# Substitutions in a minibinder against a LysM domain-containing protein

The target is a LysM domain-containing protein from Verrucomicrobiota, possibly just one domain of it: MNIAELKGEKTVKTLAKRLLAEPTRDTPKTTQAEMEVALLRLNPQLNQIGDLEKGTPIVVPDHFALAAEESAAPTRALTDDLLRQAENSLGVLKAVIKQRTEQFATQSDQVQTWLKSPQAKELAKESPELKAVFTDAANAARVLPKEQDATITAETKALDKVEAEVKIFRATNLTSSAVLRSGGITRPPR

The starting design is a 64-residue minibinder with three helices: DDDEKRLKKLFKRIYKKFSVVLKNSSGSKYFSPKQKRKLQSFFSVAAYVLDDDDIIDELFRYFR

Computed backbone of the complex, before any changes:
Amino acid sequence: MNIAELKGEKTVKTLAKRLLAEPTRDTPKTTQAEMEVALLRLNPQLNQIGDLEKGTPIVVPDHFALAAEESAAPTRALTDDLLRQAENSLGVLKAVIKQRTEQFATQSDQVQTWLKSPQAKELAKESPELKAVFTDAANAARVLPKEQDATITAETKALDKVEAEVKIFRATNLTSSAVLRSGGITRPPR
Amino acid sequence: DDDEKRLKKLFKRIYKKFSVVLKNSSGSKYFSPKQKRKLQSFFSVAAYVLDDDDIIDELFRYFR
């Protein structure tokens, strides 16, 4: 796999055109369609390419003849950009954990509120089977948020630990000229 | 080589923690379109850093 940067392309077709070498007799239109499919497989976010910012890293398949500019050595600071993207994605996961927590709490409150309603009480009075189900639902509604809190605490702690590791790595990387490059990492002398 | 190994180990740890959170968040209903794009970009980058495109297949299982 190789890596390139998005340069403002609004379609995968335009991106694939930029990445491919100029067509020859043996590089038909099917080669561009194949590049487009491979780009979408390696980079699912390209299905919404208009949502992506300029400079977004794009993973490029190996089995195509690339344009000369895309075959040259990449620009510097790639490692910090990759770590920054990792750090941003950790923030996304923390927000999702919070949203998941809030939705479970809301659903639990809705269940408890309905079970205290006159309609629920009348049904429980008329049916011993429904009364037993409603009792179990009420107990579950009290217990499930507590079980989810334990899971959320463990997930948040794990993400905070990894985020601290990313921040330390970025701090030490800023004092180093070591970078991740197309085809591997090259380390300059100090 | 130590910096490359450190980077690969770090991305592997990050990827594993992401997979746990995604598994516990089953389905894509908790993610905005922009959040989904950011996580997809991370998995593409992790596949590149770890030289393992099976990571992309794992992502598809979570974001159907």

The binder's first helix lies along a helical target surface that includes Leu93, Val162 and Phe169. Its second helix runs from target Val92 toward Pro57 and Met1, and its third sits by target Leu42. Every structure and binding effect here is a computed estimate, plausible but never measured.

All substitutions are in the binder. Each variant is compared with the baseline, the best design so far.

## Arg6Phe and Phe42Thr

Problem: What do Arg6Phe in helix 1 and Phe42Thr in helix 2 do to the starting design?

Solution: Computed binding drops sharply, and no reliable pose emerges. Arg6 rests on target Phe169 and hydrogen-bonds to Thr172, which phenylalanine cannot do. Phe42 covers target Ala86 and Ser89, where threonine probably leaves a gap. Either loss could be responsible.

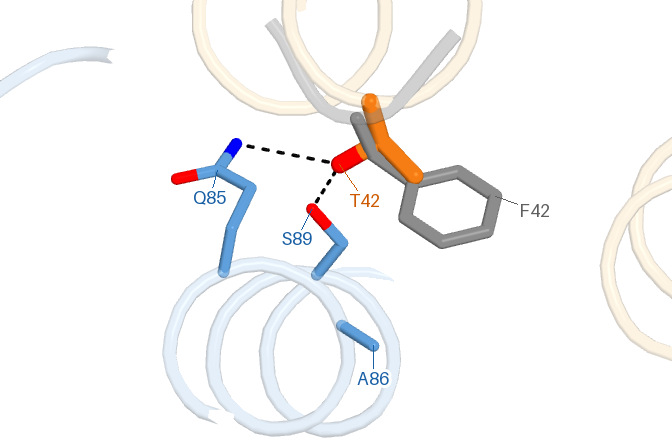
Phe42Thr near target Gln85, Ala86 and Ser89, with the old side chain gray, the new one orange and target residues blue. The close-ups each come from a single predicted structure, whose polar contacts are dashed; a bond that most other predictions lack is treated as absent in the text.

## Val21Ser and Gln35Lys

Problem: How does the design fare with Val21Ser in helix 1 and Gln35Lys in helix 2?

Solution: The pair is expected to hurt badly. Val21 touches target Leu93, Ile97 and Glu155, while serine reaches only Leu93. Lys35 keeps glutamine's contact with target Val92, so lost nonpolar packing at position 21 is the likelier cause.

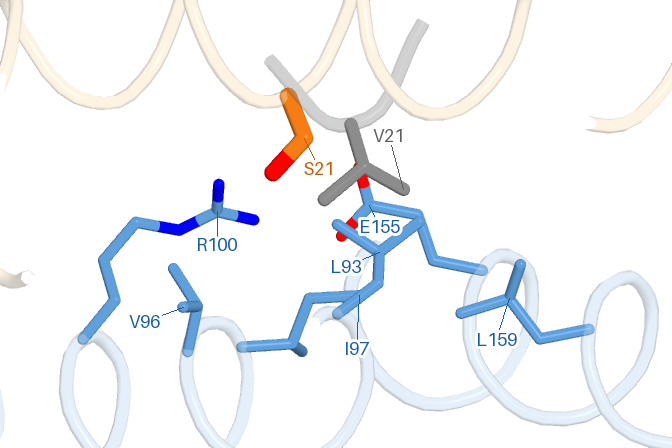
Val21Ser among target Leu93, Ile97 and Glu155.

## Asp1Glu and Asp53Trp

Problem: What follows from Asp1Glu at the N-terminus and Asp53Trp in helix 3?

Solution: Computed binding holds about level, and the baseline stays. Neither residue at position 1 engages the target steadily. Asp53 only grazes target Met1, whereas tryptophan lies against Leu42, but binder Tyr48 loses target Asn2. An added contact need not bring a net gain.

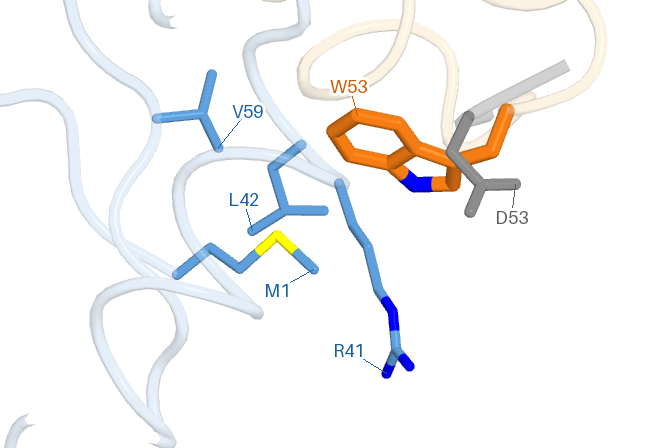
Asp53Trp beside target Met1, Arg41 and Leu42.

## Phe11Lys and Tyr30Lys

Problem: What happens with Phe11Lys in helix 1 and Tyr30Lys in the following loop?

Solution: Computed binding falls steeply, leaving no dependable pose. Phe11 sits on target Leu82 and Ala86, a nonpolar patch where a charge is probably costly. Tyr30 lies along target Arg100 and Gln103, and lysine might be repelled by that arginine.

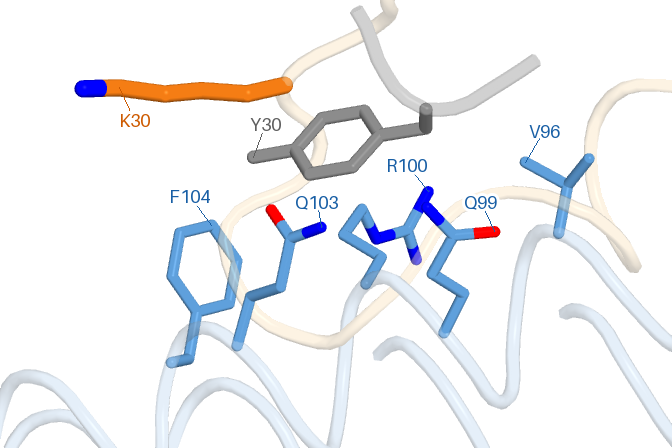
Tyr30Lys overlaid on the baseline pose, near target Val96, Arg100 and Gln103.

## Glu4Ile and Val21Leu

Problem: What is the effect of Glu4Ile and Val21Leu, both in helix 1?

Solution: They are expected to hurt severely, and the binder's placement becomes uncertain. Glu4 merely brushes target Ile185, while Val21 nestles against Leu93 and Ile97. Given the serine result, position 21 may need valine's shape as well as its nonpolar character, though neither variant isolates it.

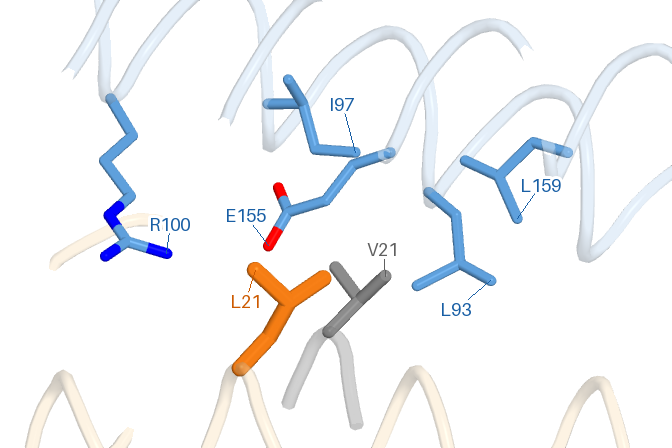
Val21Leu near target Leu93, Ile97 and Leu159.

## Ser25Tyr and Val45Trp

Problem: How do Ser25Tyr in helix 1 and Val45Trp in helix 2 affect the design?

Solution: Computed binding goes down. Tyr25 trades serine's hydrogen bond to target Arg100 for packing on Val96, Ile97 and Arg100. Trp45 keeps valine's contacts with target Pro57 and Leu82, adding Gln85 and a hydrogen bond to the Pro57 backbone. However, binder Val21 loses target Glu155 and binder Leu39 loses target Leu93, suggesting that the rings disturb the wider fit.

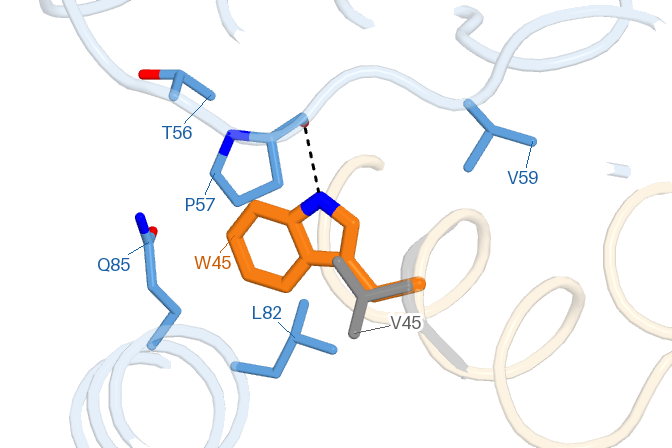
Val45Trp among target Pro57, Leu82 and Gln85.

## Phe18Asp and Val45Phe

Problem: What results from Phe18Asp in helix 1 with Val45Phe in helix 2?

Solution: A large loss of binding is predicted, with no trustworthy pose. Phe18 contacts target Ser89, Leu90 and Leu93, so aspartate would put a charge against leucines. Phe45 may also crowd target Pro57 and Leu82, although the larger tryptophan does find room there.

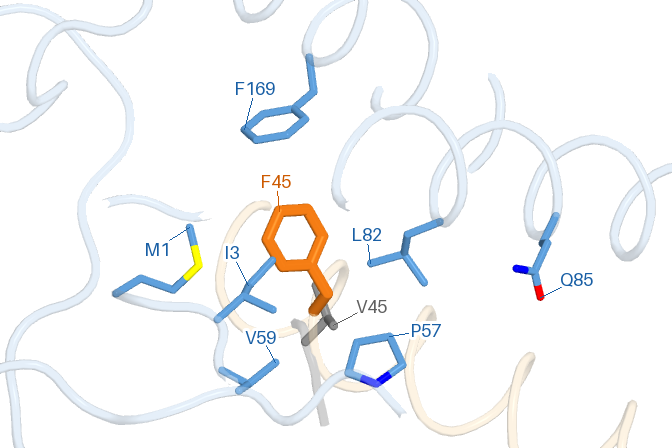
Val45Phe near target Pro57, Val59 and Leu82.

## Gln35Met and Ile56Leu

Problem: What changes with Gln35Met in helix 2 and Ile56Leu in helix 3?

Solution: This variant is expected to hurt. Met35 retains glutamine's contact with target Val92 and adds Ala95. Ile56 sits firmly on target Leu42, but leucine only skims Arg41 and Leu42. That looser fit may outweigh methionine's extra reach.

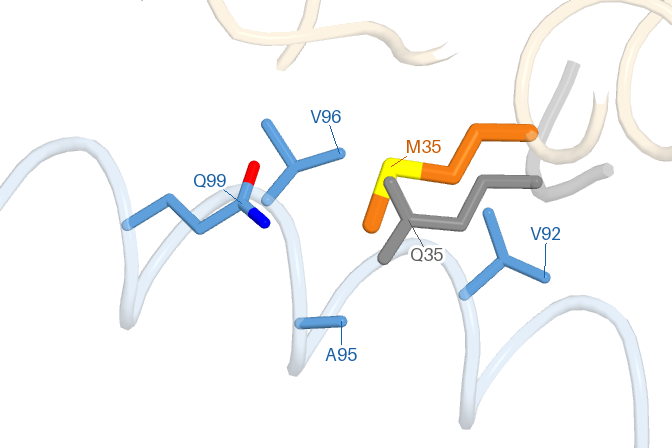
Gln35Met beside target Val92, Ala95 and Gln99.

## Phe18Tyr and Phe31Asp

Problem: How does Phe18Tyr in helix 1 combine with Phe31Asp in the following loop?

Solution: Computed binding plunges, and the model finds no convincing pose. Tyr18 would bring a hydroxyl toward target Leu90 and Leu93, while Asp31 replaces the ring resting on target Val96. Both make nonpolar contacts more polar, a plausible cause.

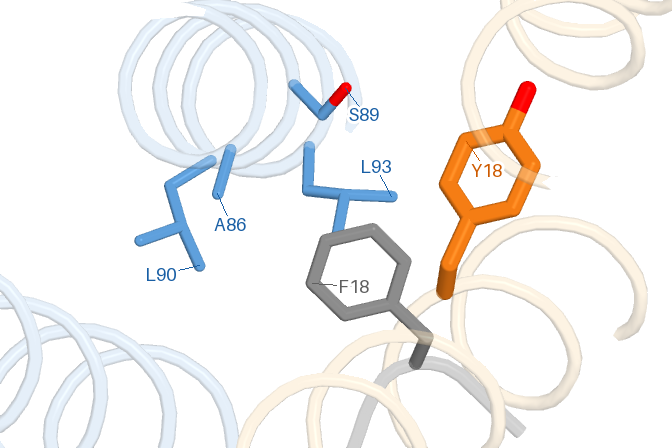
Phe18Tyr near target Ser89, Leu90 and Leu93.

## Phe18Asp and Lys38Ser

Problem: What happens when Phe18Asp is paired with Lys38Ser in helix 2?

Solution: The pair is expected to hurt greatly, and the pose is unresolved. Lys38 lies against target Val92, which serine may be too short to reach, and makes a backbone hydrogen bond with Ser89. Both Asp18 variants fare badly, pointing to the charge near target Leu93 without proving it.

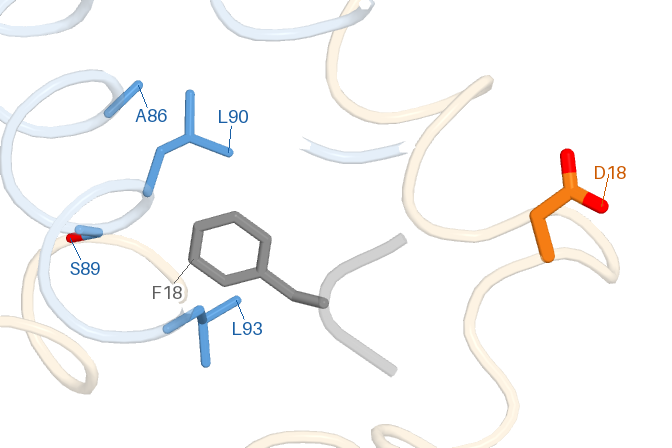
Phe18Asp overlaid on the baseline pose, by target Ser89, Leu90 and Leu93.

## Asp3Trp and Ile56Phe

Problem: What do Asp3Trp in helix 1 and Ile56Phe in helix 3 bring?

Solution: Computed binding declines. Asp3 hardly reaches target Phe169, whereas tryptophan meets Arg76, Thr79 and Phe169. Phe56 keeps isoleucine's contact with target Leu42. These contacts do not explain the decline, though both variants that replace Ile56 do worse.

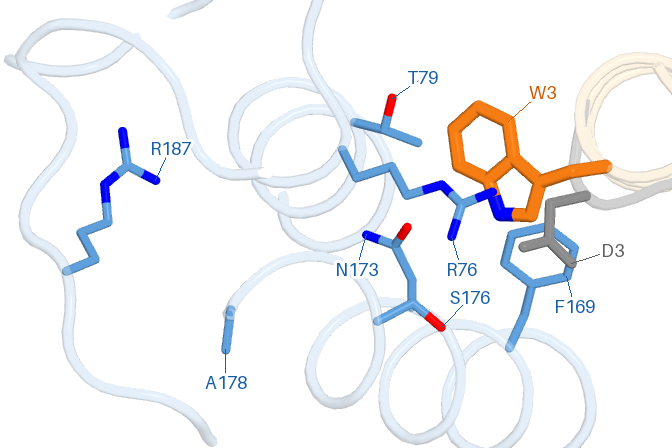
Asp3Trp near target Arg76, Thr79 and Phe169.

## Ser25Asp and Asp52Leu

Problem: What comes of Ser25Asp in helix 1 and Asp52Leu in the loop before helix 3?

Solution: Computed binding goes far down, with no credible pose. Ser25 hydrogen-bonds to target Arg100, and Asp52 just brushes target Met1. Aspartate could in principle pair with that arginine, so the cause is unclear from the contacts.

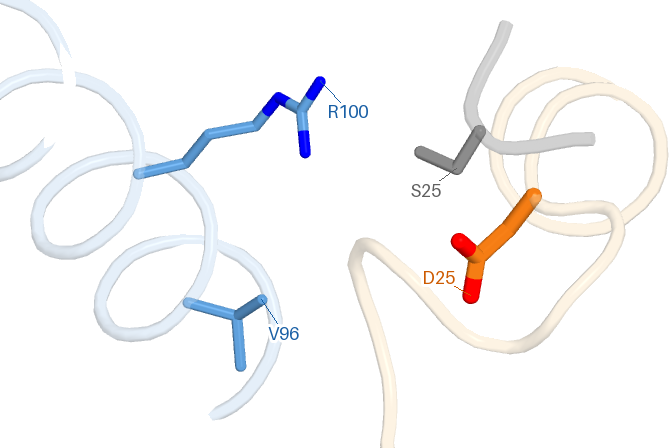
Ser25Asp beside target Val96 and Arg100.

## Lys38Ile and Asp53Glu

Problem: How does the design respond to Lys38Ile in helix 2 and Asp53Glu in helix 3?

Solution: Computed binding goes up, and this variant becomes the baseline. Ile38 preserves lysine's contact with target Val92 and the backbone hydrogen bond with Ser89, while adding packing on Asn88 and Ser89. Where Asp53 only grazes target Met1, the longer glutamate lies against Met1 and Leu42 and forms a salt bridge with Arg41. Binder Arg37 also gains target Asp51. Closer packing and charge pairing may both contribute.

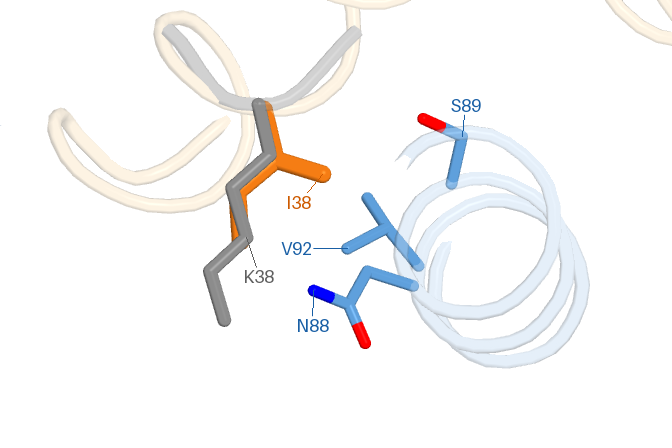
Lys38Ile against target Asn88, Ser89 and Val92.

## Phe18Trp and Val45His

Problem: With Ile38 and Glu53 carried forward, what do Phe18Trp and Val45His do?

Solution: They are expected to hurt heavily, and no clear pose remains. Tryptophan may be too bulky for Phe18's place by target Leu90 and Leu93. Histidine brings a polar ring to Val45's place by target Pro57 and Leu82.

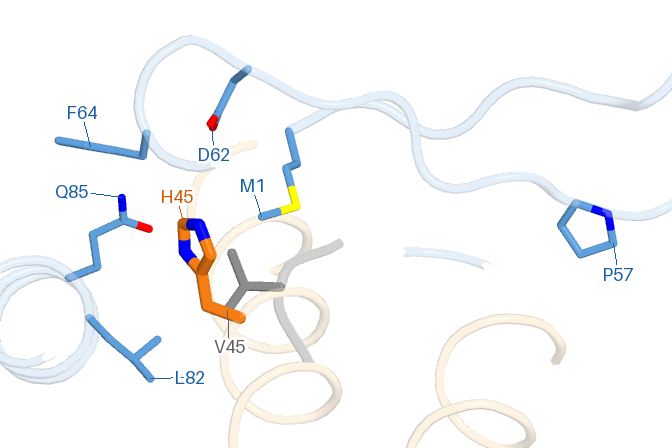
Val45His near target Pro57, Leu82 and Gln85.

## Lys17Glu and Tyr48His

Problem: What follows from Lys17Glu in helix 1 and Tyr48His in helix 2?

Solution: Down goes computed binding. Glu17 touches target Ala158 just as lysine does. Tyr48 spans target Met1, Asn2, Ile3, Val59 and Leu82, but histidine keeps only Met1 and Val59. Binder Glu53 also loses target Leu42 and its salt bridge to Arg41. The smaller ring probably loosens this end of the interface.

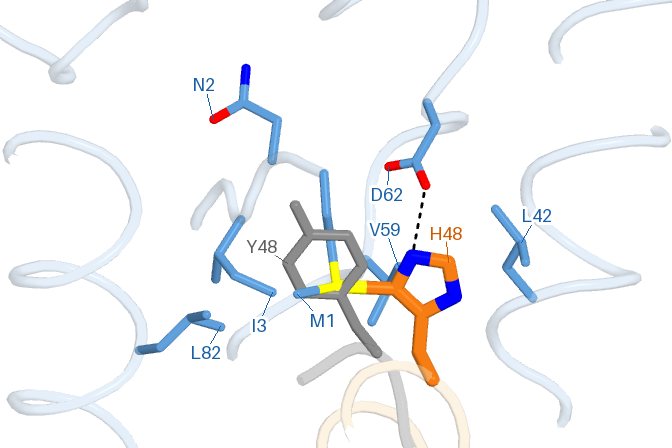
Tyr48His among target Met1, Ile3, Val59 and Leu82.

## Phe18Val and Ser41Asn

Problem: What is the effect of Phe18Val in helix 1 with Ser41Asn in helix 2?

Solution: The pair is expected to help, and both substitutions join the baseline. Val18 keeps target Leu93 but gives up phenylalanine's contacts with Ser89 and Leu90. Ser41 simply touches target Gln45, whereas asparagine's amide hydrogen-bonds to both Gln45 and Gln85. Binder Phe11, Ile14 and Val21 gain target Leu83, Val166 and Leu159 respectively, though Ile14 loses Leu90 and Val162, and binder Gln35 loses a hydrogen bond to target Gln99. A small nonpolar residue may let helix 1 resettle, but the new hydrogen bonds could equally explain the gain.

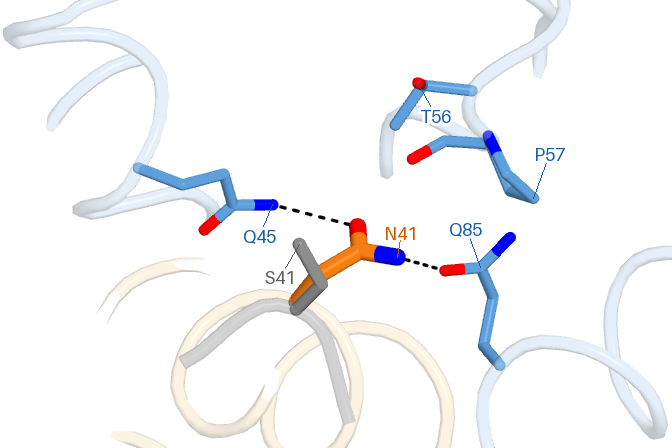
Ser41Asn between target Gln45 and Gln85.

## Arg37Asn and Tyr48Asn

Problem: How does this baseline fare with Arg37Asn and Tyr48Asn, both in helix 2?

Solution: Computed binding falls a long way. Arg37 contacts target Gln48 and forms a salt bridge with Asp51, while Asn37 touches only Leu52. Asn48 retains target Met1, Ile3 and Val59 but loses Asn2 and Leu82, as histidine does. The missing charge pair and reduced coverage probably both matter.

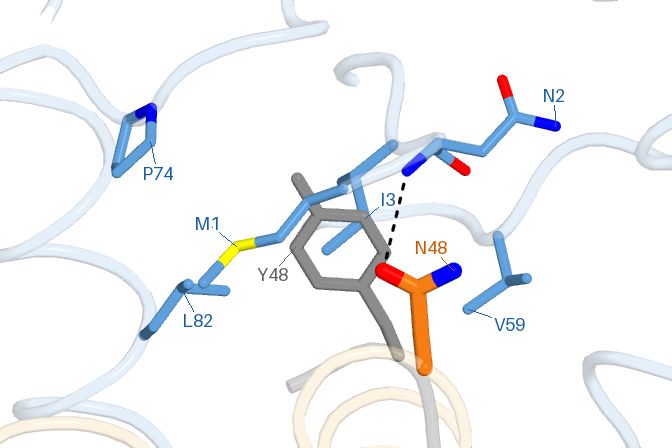
Tyr48Asn near target Met1, Ile3, Val59 and Leu82.

## The resulting design

The best design carries Phe18Val, Lys38Ile, Ser41Asn and Asp53Glu. Its computed binding is far above that of the start, and its interface is confidently modelled.

Its sequence is: DDDEKRLKKLFKRIYKKVSVVLKNSSGSKYFSPKQKRILQNFFSVAAYVLDDEDIIDELFRYFR

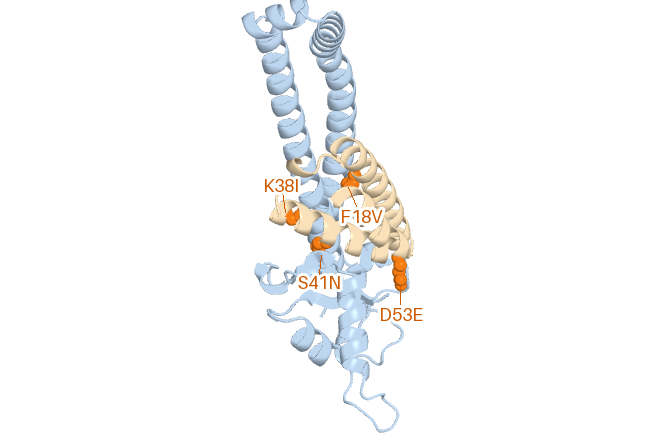
The final complex, with the target pale blue, the binder pale orange and side chains that differ from the start as orange spheres.

## What this target wants from a binder

The predictions favor a nonpolar face on helix 1: binder Leu7, Leu10, Phe11 and Ile14 over target Leu82, Leu83, Val166 and Phe169, then compact valines at 18 and 21 against target Leu93. They also favor keeping the binder's aromatic Tyr30 and Phe31 by target Val96, and Phe42 on target Ala86. Binder Ile38, Val45 and Ile56 supply branched nonpolar side chains for target Val92, Pro57 and Leu42 respectively, while Tyr48's broad ring spans target Met1 to Leu82.

The favored polar residues have specific partners. Binder Asn41 links target Gln45 and Gln85, and binder Ser25 hydrogen-bonds to target Arg100. Binder Arg13, Arg37 and Glu53 pair with target Glu165, Asp51 and Arg41 respectively.

The predictions disfavor charges on the nonpolar face, polar or larger residues at 18 and 21, rings at 45, smaller residues at 48, and bulk that merely adds contacts. Because every variant changes two positions, each preference remains an inference.